The site considered here on MazF, an mRNA interferase from Actinomycetes, poses a mixed chemical problem: a flexible-looking N-terminal stretch that interleaves basic and hydrophobic residues lies beside a largely nonpolar helix. An antibody Fv must accommodate both. All structures and changes in binding are computed, and none has been checked by measurement.

Target: MSRWLKPWEVWWLDFDPTAGHEQRGHRPALVVSSPFHLALTGGALVSVLPLTSRERPGWLHRVRIDIPGHRAGWAITEQIRTVSAARLTGRTPIHRLTPEQVAEVRSVLRQMIDL

Starting Fv: VH: QVQLVQSGAEVKKPGSSVKVSCKASGGTLSNHFISWVRQAPGQGLEWMGWIVARYGIANYAQKFQGRVIITADESSNTAYMELNSLKSEDTAVYYCAKNGFTVTDYGLSYDGEGFAIWGQGTMVTVSS VL: DIVLTQTPLSLPVSLGDQASISCRSSQSPLDFFGDDDLHWYLQKPGQSPKLLIYKVSNRFSGVPDRFSGSGSGTDFTLKISRVEAEDLGVYFCSQLGLAFRTTFGAGTKLELK

Co-folded model of the target and the binder:
């Protein structure tokens, strides 16, 4: 059965390097890689925005993402990271953004990156 | 039921070039990765590179970088491998093969099957 | 790139024998989902390679159940429980690798004694 890695999916991600004594952390992250980027790197790298559960009223660059069955998260658009896809945990994503959610994240992310 | 059909055998002189075609039927090449693999007589398999036609992205094994050009033509549903500056040690059967990755507007997929579909092979002989 | 080392390079058998072929990798051949991306092919004389086993232990469609694969980490094995004449040929292990940088083992020739 084919498994998919799709843009605009929220996955659990292991942000901590596994060097024994380093602190570990699993945090939700939003995949923002395009299909082109996924093809170019053969699925080895993925660009993500971390999600936080901490609301910061007035921080217009933090985009609220409602995830069914979970507390709300905010995409941290100023903290885009490109990481090894091996850091994505589990076999399925937590959520895939709706078209409305995608449009909002795109709008804000464009302001973070000169596009 | 994708099938890959390659162009026929070729005899070439040292210093010349060869271009082998790989035509897909039963499905489109556009979303798939096509690799080229060669096998010298009595030898093992050697990966040369791949292409994804949708984006025109190609990747080459270091050994062939600078001598090989892999292209695709979506309108004819055909991938091509061109090897330049031929030497006698380039005498081999050249295969195209489809790996299990698919890329679409929805993302990147992998079926886990490695190379499930191979062309029939094209013998290229480099000699006088 | 990941180096795959096959042993033995030649495996003489009698029909009906069990056969076992080893493939060792220089590092774990993981795909981006964390699964071992190690495959086995059979190439009969004059033919293209044909996929037998994908992702270590999964038989490809139409492959007889006398073929089985196993292993983990860097050590992988292909077994044929009872060799038949149509099983003769050269067996290759392969990994697709990250960024699709594929490598192959050198091959194991399964041949009659």
């Amino acid at each position: 059965m084919s498994r998919w890695l799709k843009p605009w999916e929220v996955w659990w991600l292991d942000f901590d390097p596994t060097a024994g004594h380093e602190q570990r952390g699993h945090r939700p992250a939003l995949v923002v890689s395009s299909p082109f980027h996924l093809a170019l790197t053969g699925g080895a790298l993925v660009s993500v925005l971390p999600l936080t559960s901490r609301e910061r009223p007035g921080w217009l660059h933090r985009v609220r993402i409602d995830i069914p069955g979970h507390r709300a998260g905010w995409a941290i658009t100023e903290q885009i990271r490109t990481v090894s896809a091996a850091r994505l945990t589990g076999r399925t994503p937590i959520h895939r953004l709706t078209p409305e959610q995608v449009a909002e994240v795109r709008s804000v992310l464009r302001q973070m990156i000169d596009l | 039921q994708v099938q890959l059909v390659q162009s026929g055998a070729e005899v070439k002189k040292p210093g010349s070039s060869v271009k082998v075609s790989c035509k897909a039927s039963g499905g489109t090449l556009s979303n798939h990765f096509i690799s080229w693999v060669r096998q010298a007589p009595g030898q093992g398999l050697e990966w040369m590179g791949w292409i994804v036609a949708r984006y025109g992205i190609a990747n080459y094994a270091q050994k062939f970088q600078g001598r090989v050009i892999i292209t695709a033509d979506e309108s004819s549903n055909t991938a091509y491998m061109e090897l330049n500056s031929l030497k006698s040690e380039d005498t081999a059967v050249y295969y195209c093969a489809k790996n299990g990755f698919t890329v679409t507007d929805y993302g990147l997929s992998y079926d886990g099957e490695g190379f499930a579909i191979w062309g029939q092979g094209t013998m290229v002989t480099v000699s006088s | 790139d990941i180096v795959l080392t096959q042993t033995p390079l030649s495996l003489p058998v009698s029909l009906g024998d069990q056969a076992s072929i080893s493939c060792r990798s220089s590092q774990s051949p993981l795909d981006f989902f964390g699964d071992d991306d190690l495959h086995w092919y059979l190439q009969k004389p004059g033919q293209s390679p044909k996929l037998l086993i994908y992702k270590v232990s999964n038989r490809f469609s139409g492959v007889p159940d006398r073929f089985s694969g196993s292993g983990s980490g860097t050590d992988f094995t292909l077994k044929i429980s009872r060799v038949e004449a149509e099983d003769l040929g050269v067996y290759f292990c392969s990994q697709l690798g990250l960024a699709f940088r594929t490598t192959f083992g050198a091959g194991t020739k399964l041949e009659l004694k």

Numbering is sequential along each chain. Antibody residues carry VH or VL, and unprefixed residues belong to MazF. The template is the best design so far, beginning with this Fv, which cannot be placed reliably on the target.

## Candidate 1

Problem. What does VL F32I, in CDR-L1, do to the starting design?

Solution. It scores below the template and is dropped. Neither version docks convincingly, so contacts cannot explain the difference.

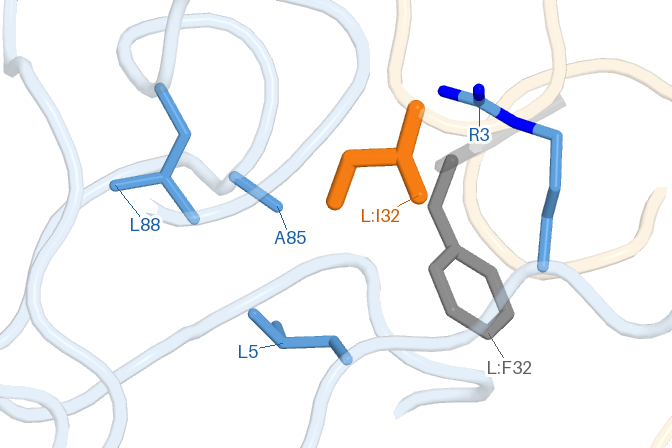
VL F32I near R3, L5, A85 and L88, with the old binder laid onto the new pose; in close-ups the old side chain is gray, the new one orange and target residues blue. Here and below, any dashes link polar atoms that lie close in one sampled model; the description keeps to bonds found in a majority of the models.

## Candidate 2

Problem. How does VH Y106E, an acid for an aromatic in CDR-H3, fare?

Solution. The modelled interaction gets much stronger, and this becomes the template. A well-defined complex appears, with VH E106 lying against W4 and forming a salt bridge to R96. Glutamate offers methylenes to the ring and a negative charge to the arginine, a pairing that plausibly anchors the loop.

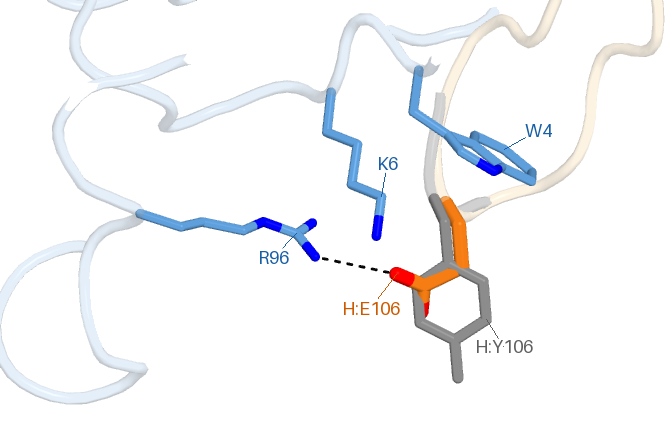
VH Y106E with W4, K6 and R96.

## Candidate 3

Problem. What follows from VL D35G in CDR-L1?

Solution. It is computed to be strongly unfavorable and is discarded. VL D35 forms salt bridges with R3 and R91, whereas the glycine variant has no dependable placement. Removing the carboxylate probably leaves these arginines without their countercharge.

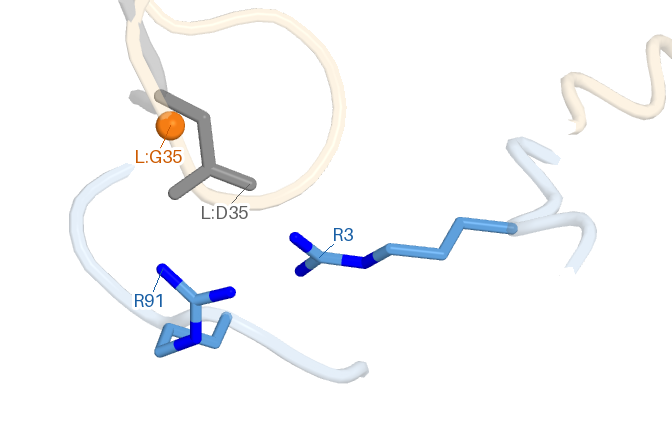
VL D35G with R3 and R91, laid onto the template's pose.

## Candidate 4

Problem. How does VH T104I/L108F with VL F32H/L98K compare?

Solution. It scores far below the template, which stays. In the template, VH T104 grazes W4 and P35, while VH L108 touches L38 and shares a backbone hydrogen bond with L5. VL F32 rests on L5 and VL L98 on A44. The candidate's binding mode is uncertain. Extra bulk or polar groups at nonpolar contacts could be responsible, but no single mutation can be blamed.

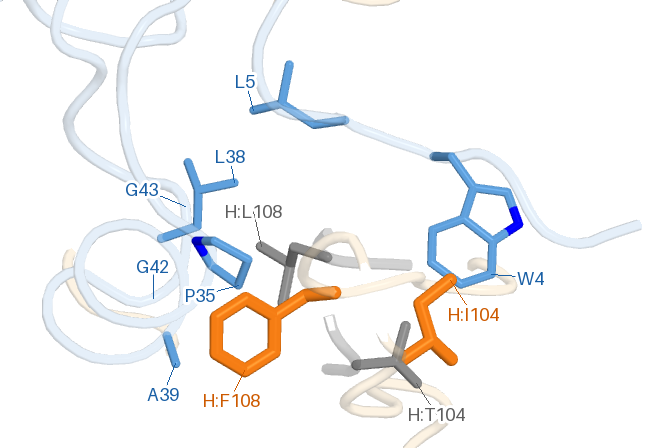
VH L108F/T104I near W4, L5, P35, L38 and A39, laid onto the template's pose.

## Candidate 5

Problem. What does VL F32I do on the present template?

Solution. The modelled interface improves, and the mutation is kept. The phenylalanine lay against L5. The isoleucine meets G43 and A85 instead, while neighboring VL F33 takes up contact with L5. The smaller side chain may let the loop settle differently. Set beside candidate 1, this shows that a mutation's value depends on its background.

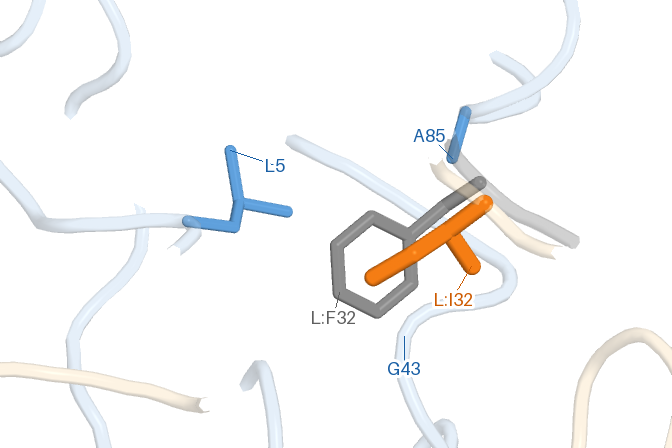
VL F32I with L5, G43 and A85.

## Candidate 6

Problem. What is the effect of VH L108T alone?

Solution. The modelled interaction gets much weaker, so leucine stays. Its contact with L38 and its backbone bond to L5 give way to an unresolved complex. Threonine has the same backbone groups, so its shorter, more polar, beta-branched side chain presumably fits poorly or disturbs the loop.

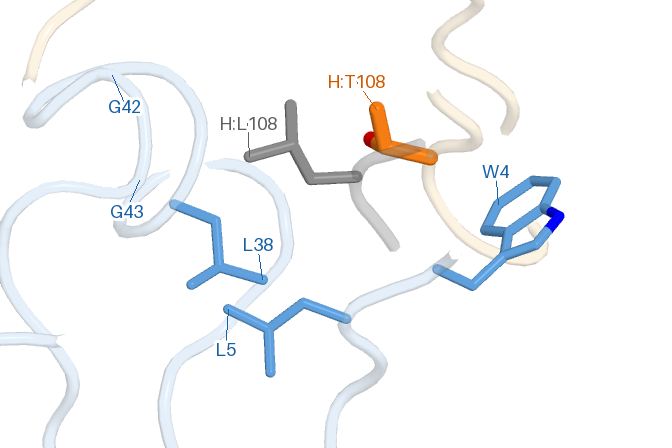
VH L108T near W4, L5 and L38, laid onto the template's pose.

## Candidate 7

Problem. How does VH F33T/D111E with VL I32V/F33Y fare?

Solution. The set is computed to be highly unfavorable and is rejected. The template's VH F33, in CDR-H1, covers A39, and VH D111 skims M1 and S2. VL I32 meets G43 and A85, and VL F33 nestles among R3, W4, L5 and W11. No trustworthy arrangement survives, and the individual effects cannot be separated here.

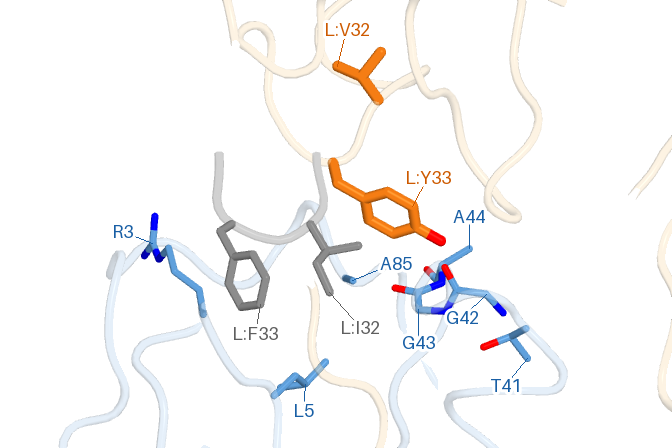
VL F33Y/I32V near R3, L5, G43 and A85, laid onto the template's pose.

## Candidate 8

Problem. What comes of VH D105N with VL F33I/L98I/F100R?

Solution. The modelled interface deteriorates sharply, leaving the template in place. The candidate cannot be positioned with confidence. VH D105 only brushed P35, but the VL mutations remove the ring beside W4 and W11, reshape the contact with A44, and put a charge where VL F100 lay on G42. Any of these could contribute.

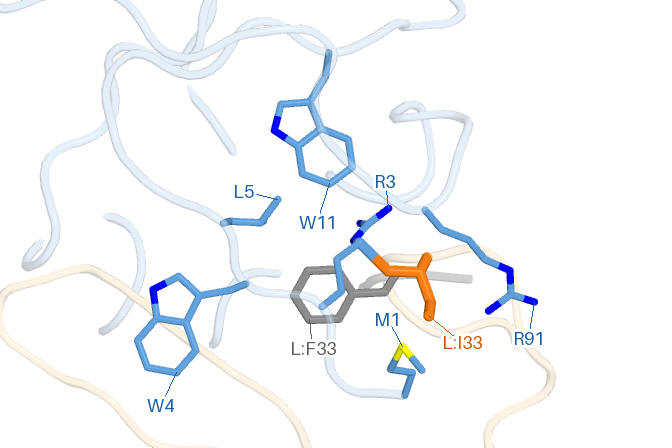
VL F33I near R3, W4, L5 and W11.

## Candidate 9

Problem. Does VL L30V, in CDR-L1, matter?

Solution. It scores about level with the template and is not adopted. Neither side chain makes lasting contact with MazF, which fits the indifference.

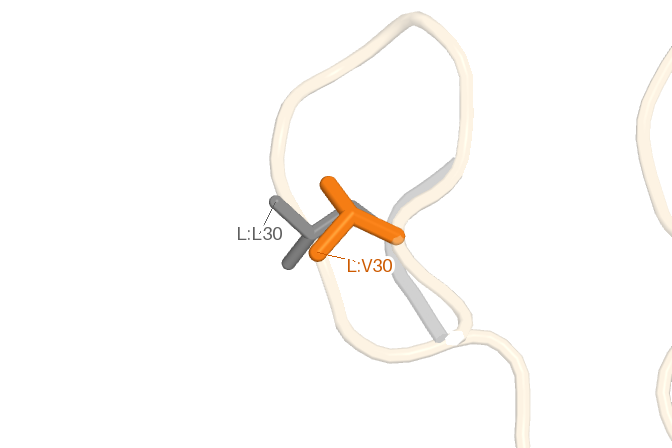
VL L30V, with no target residue close enough to be drawn.

## Candidate 10

Problem. How does VH Y55D/G107K with VL F33L/D35N compare?

Solution. It scores far below the template and is set aside, with no reliable docking. VH Y55, in CDR-H2, had covered P35, F36 and A39, a nonpolar patch ill suited to aspartate. VH G107 lay close to W4, L5, K6, P7 and P35. The VL F33 ring and the VL D35 charge also go, so there are several possible causes.

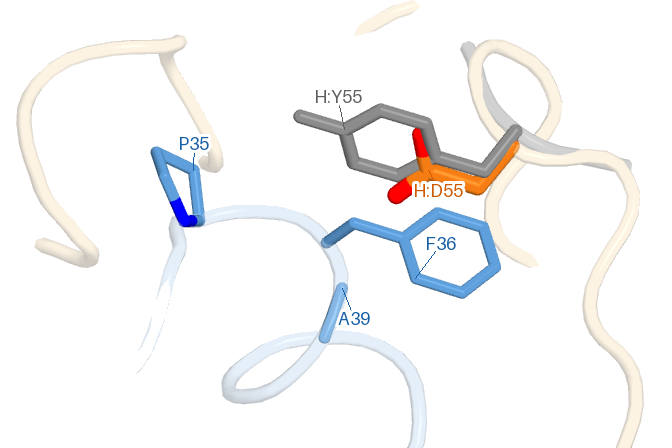
VH Y55D with P35, F36 and A39, laid onto the template's pose.

## Candidate 11

Problem. What happens with VH G107L alone?

Solution. The modelled interaction becomes far weaker, and glycine is retained. Glycine lightly touches the W4 to P7 stretch and P35, but with leucine the complex loses definition. There may be no room for a side chain, or the loop may need glycine's backbone freedom. Either would also disfavor the lysine in candidate 10.

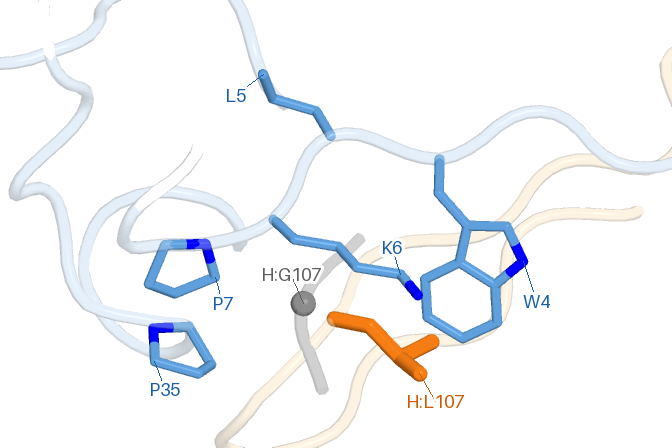
VH G107L with W4, L5, K6, P7 and P35, laid onto the template's pose.

## Candidate 12

Problem. What does VH F33P/D105N/Y110M with VL L98F do?

Solution. The modelled interface deteriorates greatly, and the template stands. VH P33 lacks the phenylalanine's contact with A39, and VH M110 only grazes R3, to which the tyrosine made a backbone hydrogen bond. VH N105 still brushes P35, and VL F98 still meets A44. VH S109 gains a hydrogen bond to the R3 backbone, but VH V103 leaves P35 and VL I32 leaves G43. The scattered losses seem to outweigh that gain.

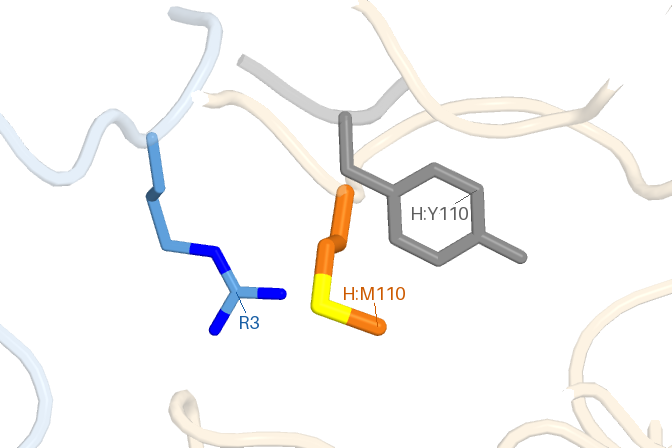
VH Y110M with R3.

## Candidate 13

Problem. What is the effect of VL F33Y alone?

Solution. It is computed to be very unfavorable, so phenylalanine stays. One added hydroxyl turns a fit among R3, W4, L5 and W11 into an uncertain placement, perhaps through crowding or burial of a polar group. This mutation could account for candidate 7 by itself, though its companions there are not cleared.

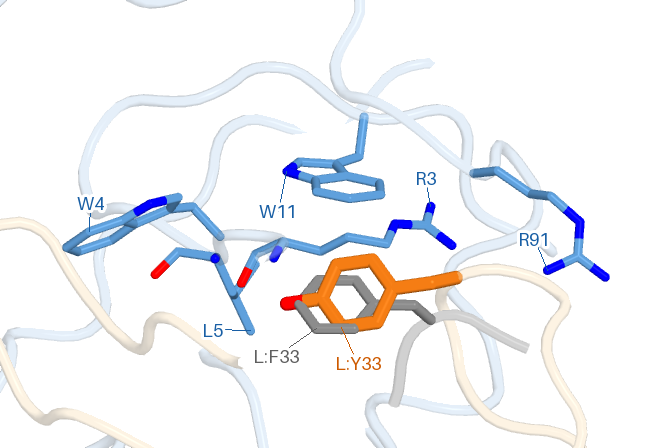
VL F33Y near R3, W4, L5 and W11, laid onto the template's pose.

## Candidate 14

Problem. How does VH S109N, in CDR-H3, fare?

Solution. It scores above the template and replaces it. Serine simply rested against W4. Asparagine keeps that contact and adds hydrogen bonds to S2 and the R3 backbone, probably because its amide reaches farther than the hydroxyl.

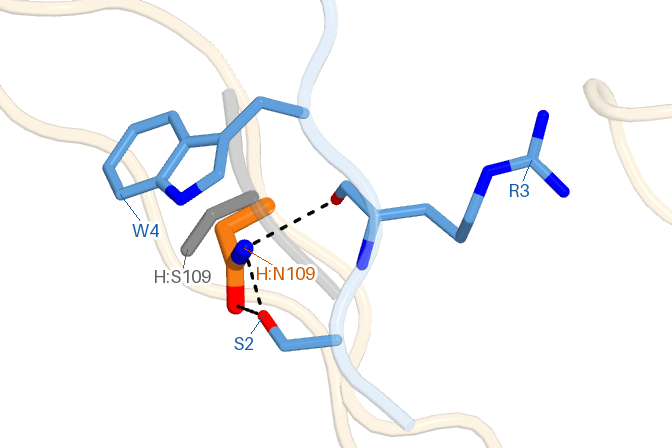
VH S109N with S2, R3 and W4.

## Candidate 15

Problem. What follows from VH T28S/I57V/D105E/Y110F?

Solution. The modelled interaction gets stronger, and all four mutations are kept. VH position 28 remains without steady contact, and position 105 still skims P35. VH V57 keeps F36 and L40 but gives up A39. VH F110 preserves the backbone bond to R3 and now also leans against it, while VH D111 gains hydrogen bonds to S2 and the R3 backbone. Meanwhile VL I32 loses G43, VL F33 loses L5, and VL D35 loses its bridge to R91. A closer hold on the N-terminus may explain the gain, but no mutation is isolated.

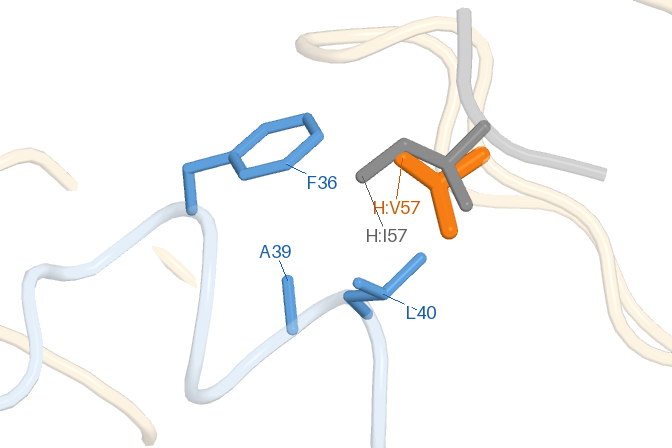
VH I57V with F36, A39 and L40.

## What the target asks for

The best design is candidate 15, carrying VH T28S/I57V/D105E/Y106E/S109N/Y110F and VL F32I. It scores far above the start and has a confidently predicted interface.

Final Fv: VH: QVQLVQSGAEVKKPGSSVKVSCKASGGSLSNHFISWVRQAPGQGLEWMGWIVARYGVANYAQKFQGRVIITADESSNTAYMELNSLKSEDTAVYYCAKNGFTVTEEGLNFDGEGFAIWGQGTMVTVSS VL: DIVLTQTPLSLPVSLGDQASISCRSSQSPLDIFGDDDLHWYLQKPGQSPKLLIYKVSNRFSGVPDRFSGSGSGTDFTLKISRVEAEDLGVYFCSQLGLAFRTTFGAGTKLELK

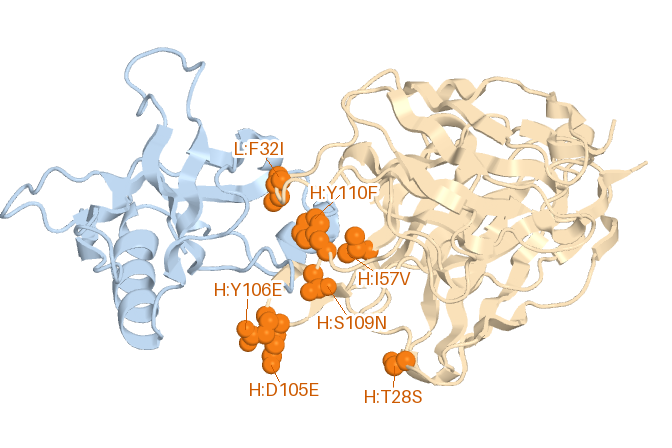
The final complex, with the target pale blue, the binder pale orange and side chains that differ from the start as orange spheres.

The predictions favor acids facing the target's arginines: VH E106 at R96 and VL D35 at R3. They favor a CDR-H3 that follows the N-terminal stretch, with backbone bonds from VH L108 and F110 and further hydrogen bonds from VH N109 and D111.

Hydrophobic and aromatic side chains carry the rest. VH F33, Y55, V57, V103 and L108 cover the helix from P35 to L40, VL F33 sits against R3, W4 and W11, and VL F100 meets G42, although most of these were never varied alone. Isoleucine is preferred to phenylalanine at VL 32 once VH E106 is present.

The predictions argue against bulk at VH 107, threonine at VH 108, a hydroxyl on VL F33 and removal of the VL D35 side chain. VL K55, which sits near the like-charged R3, remains an untested possible liability.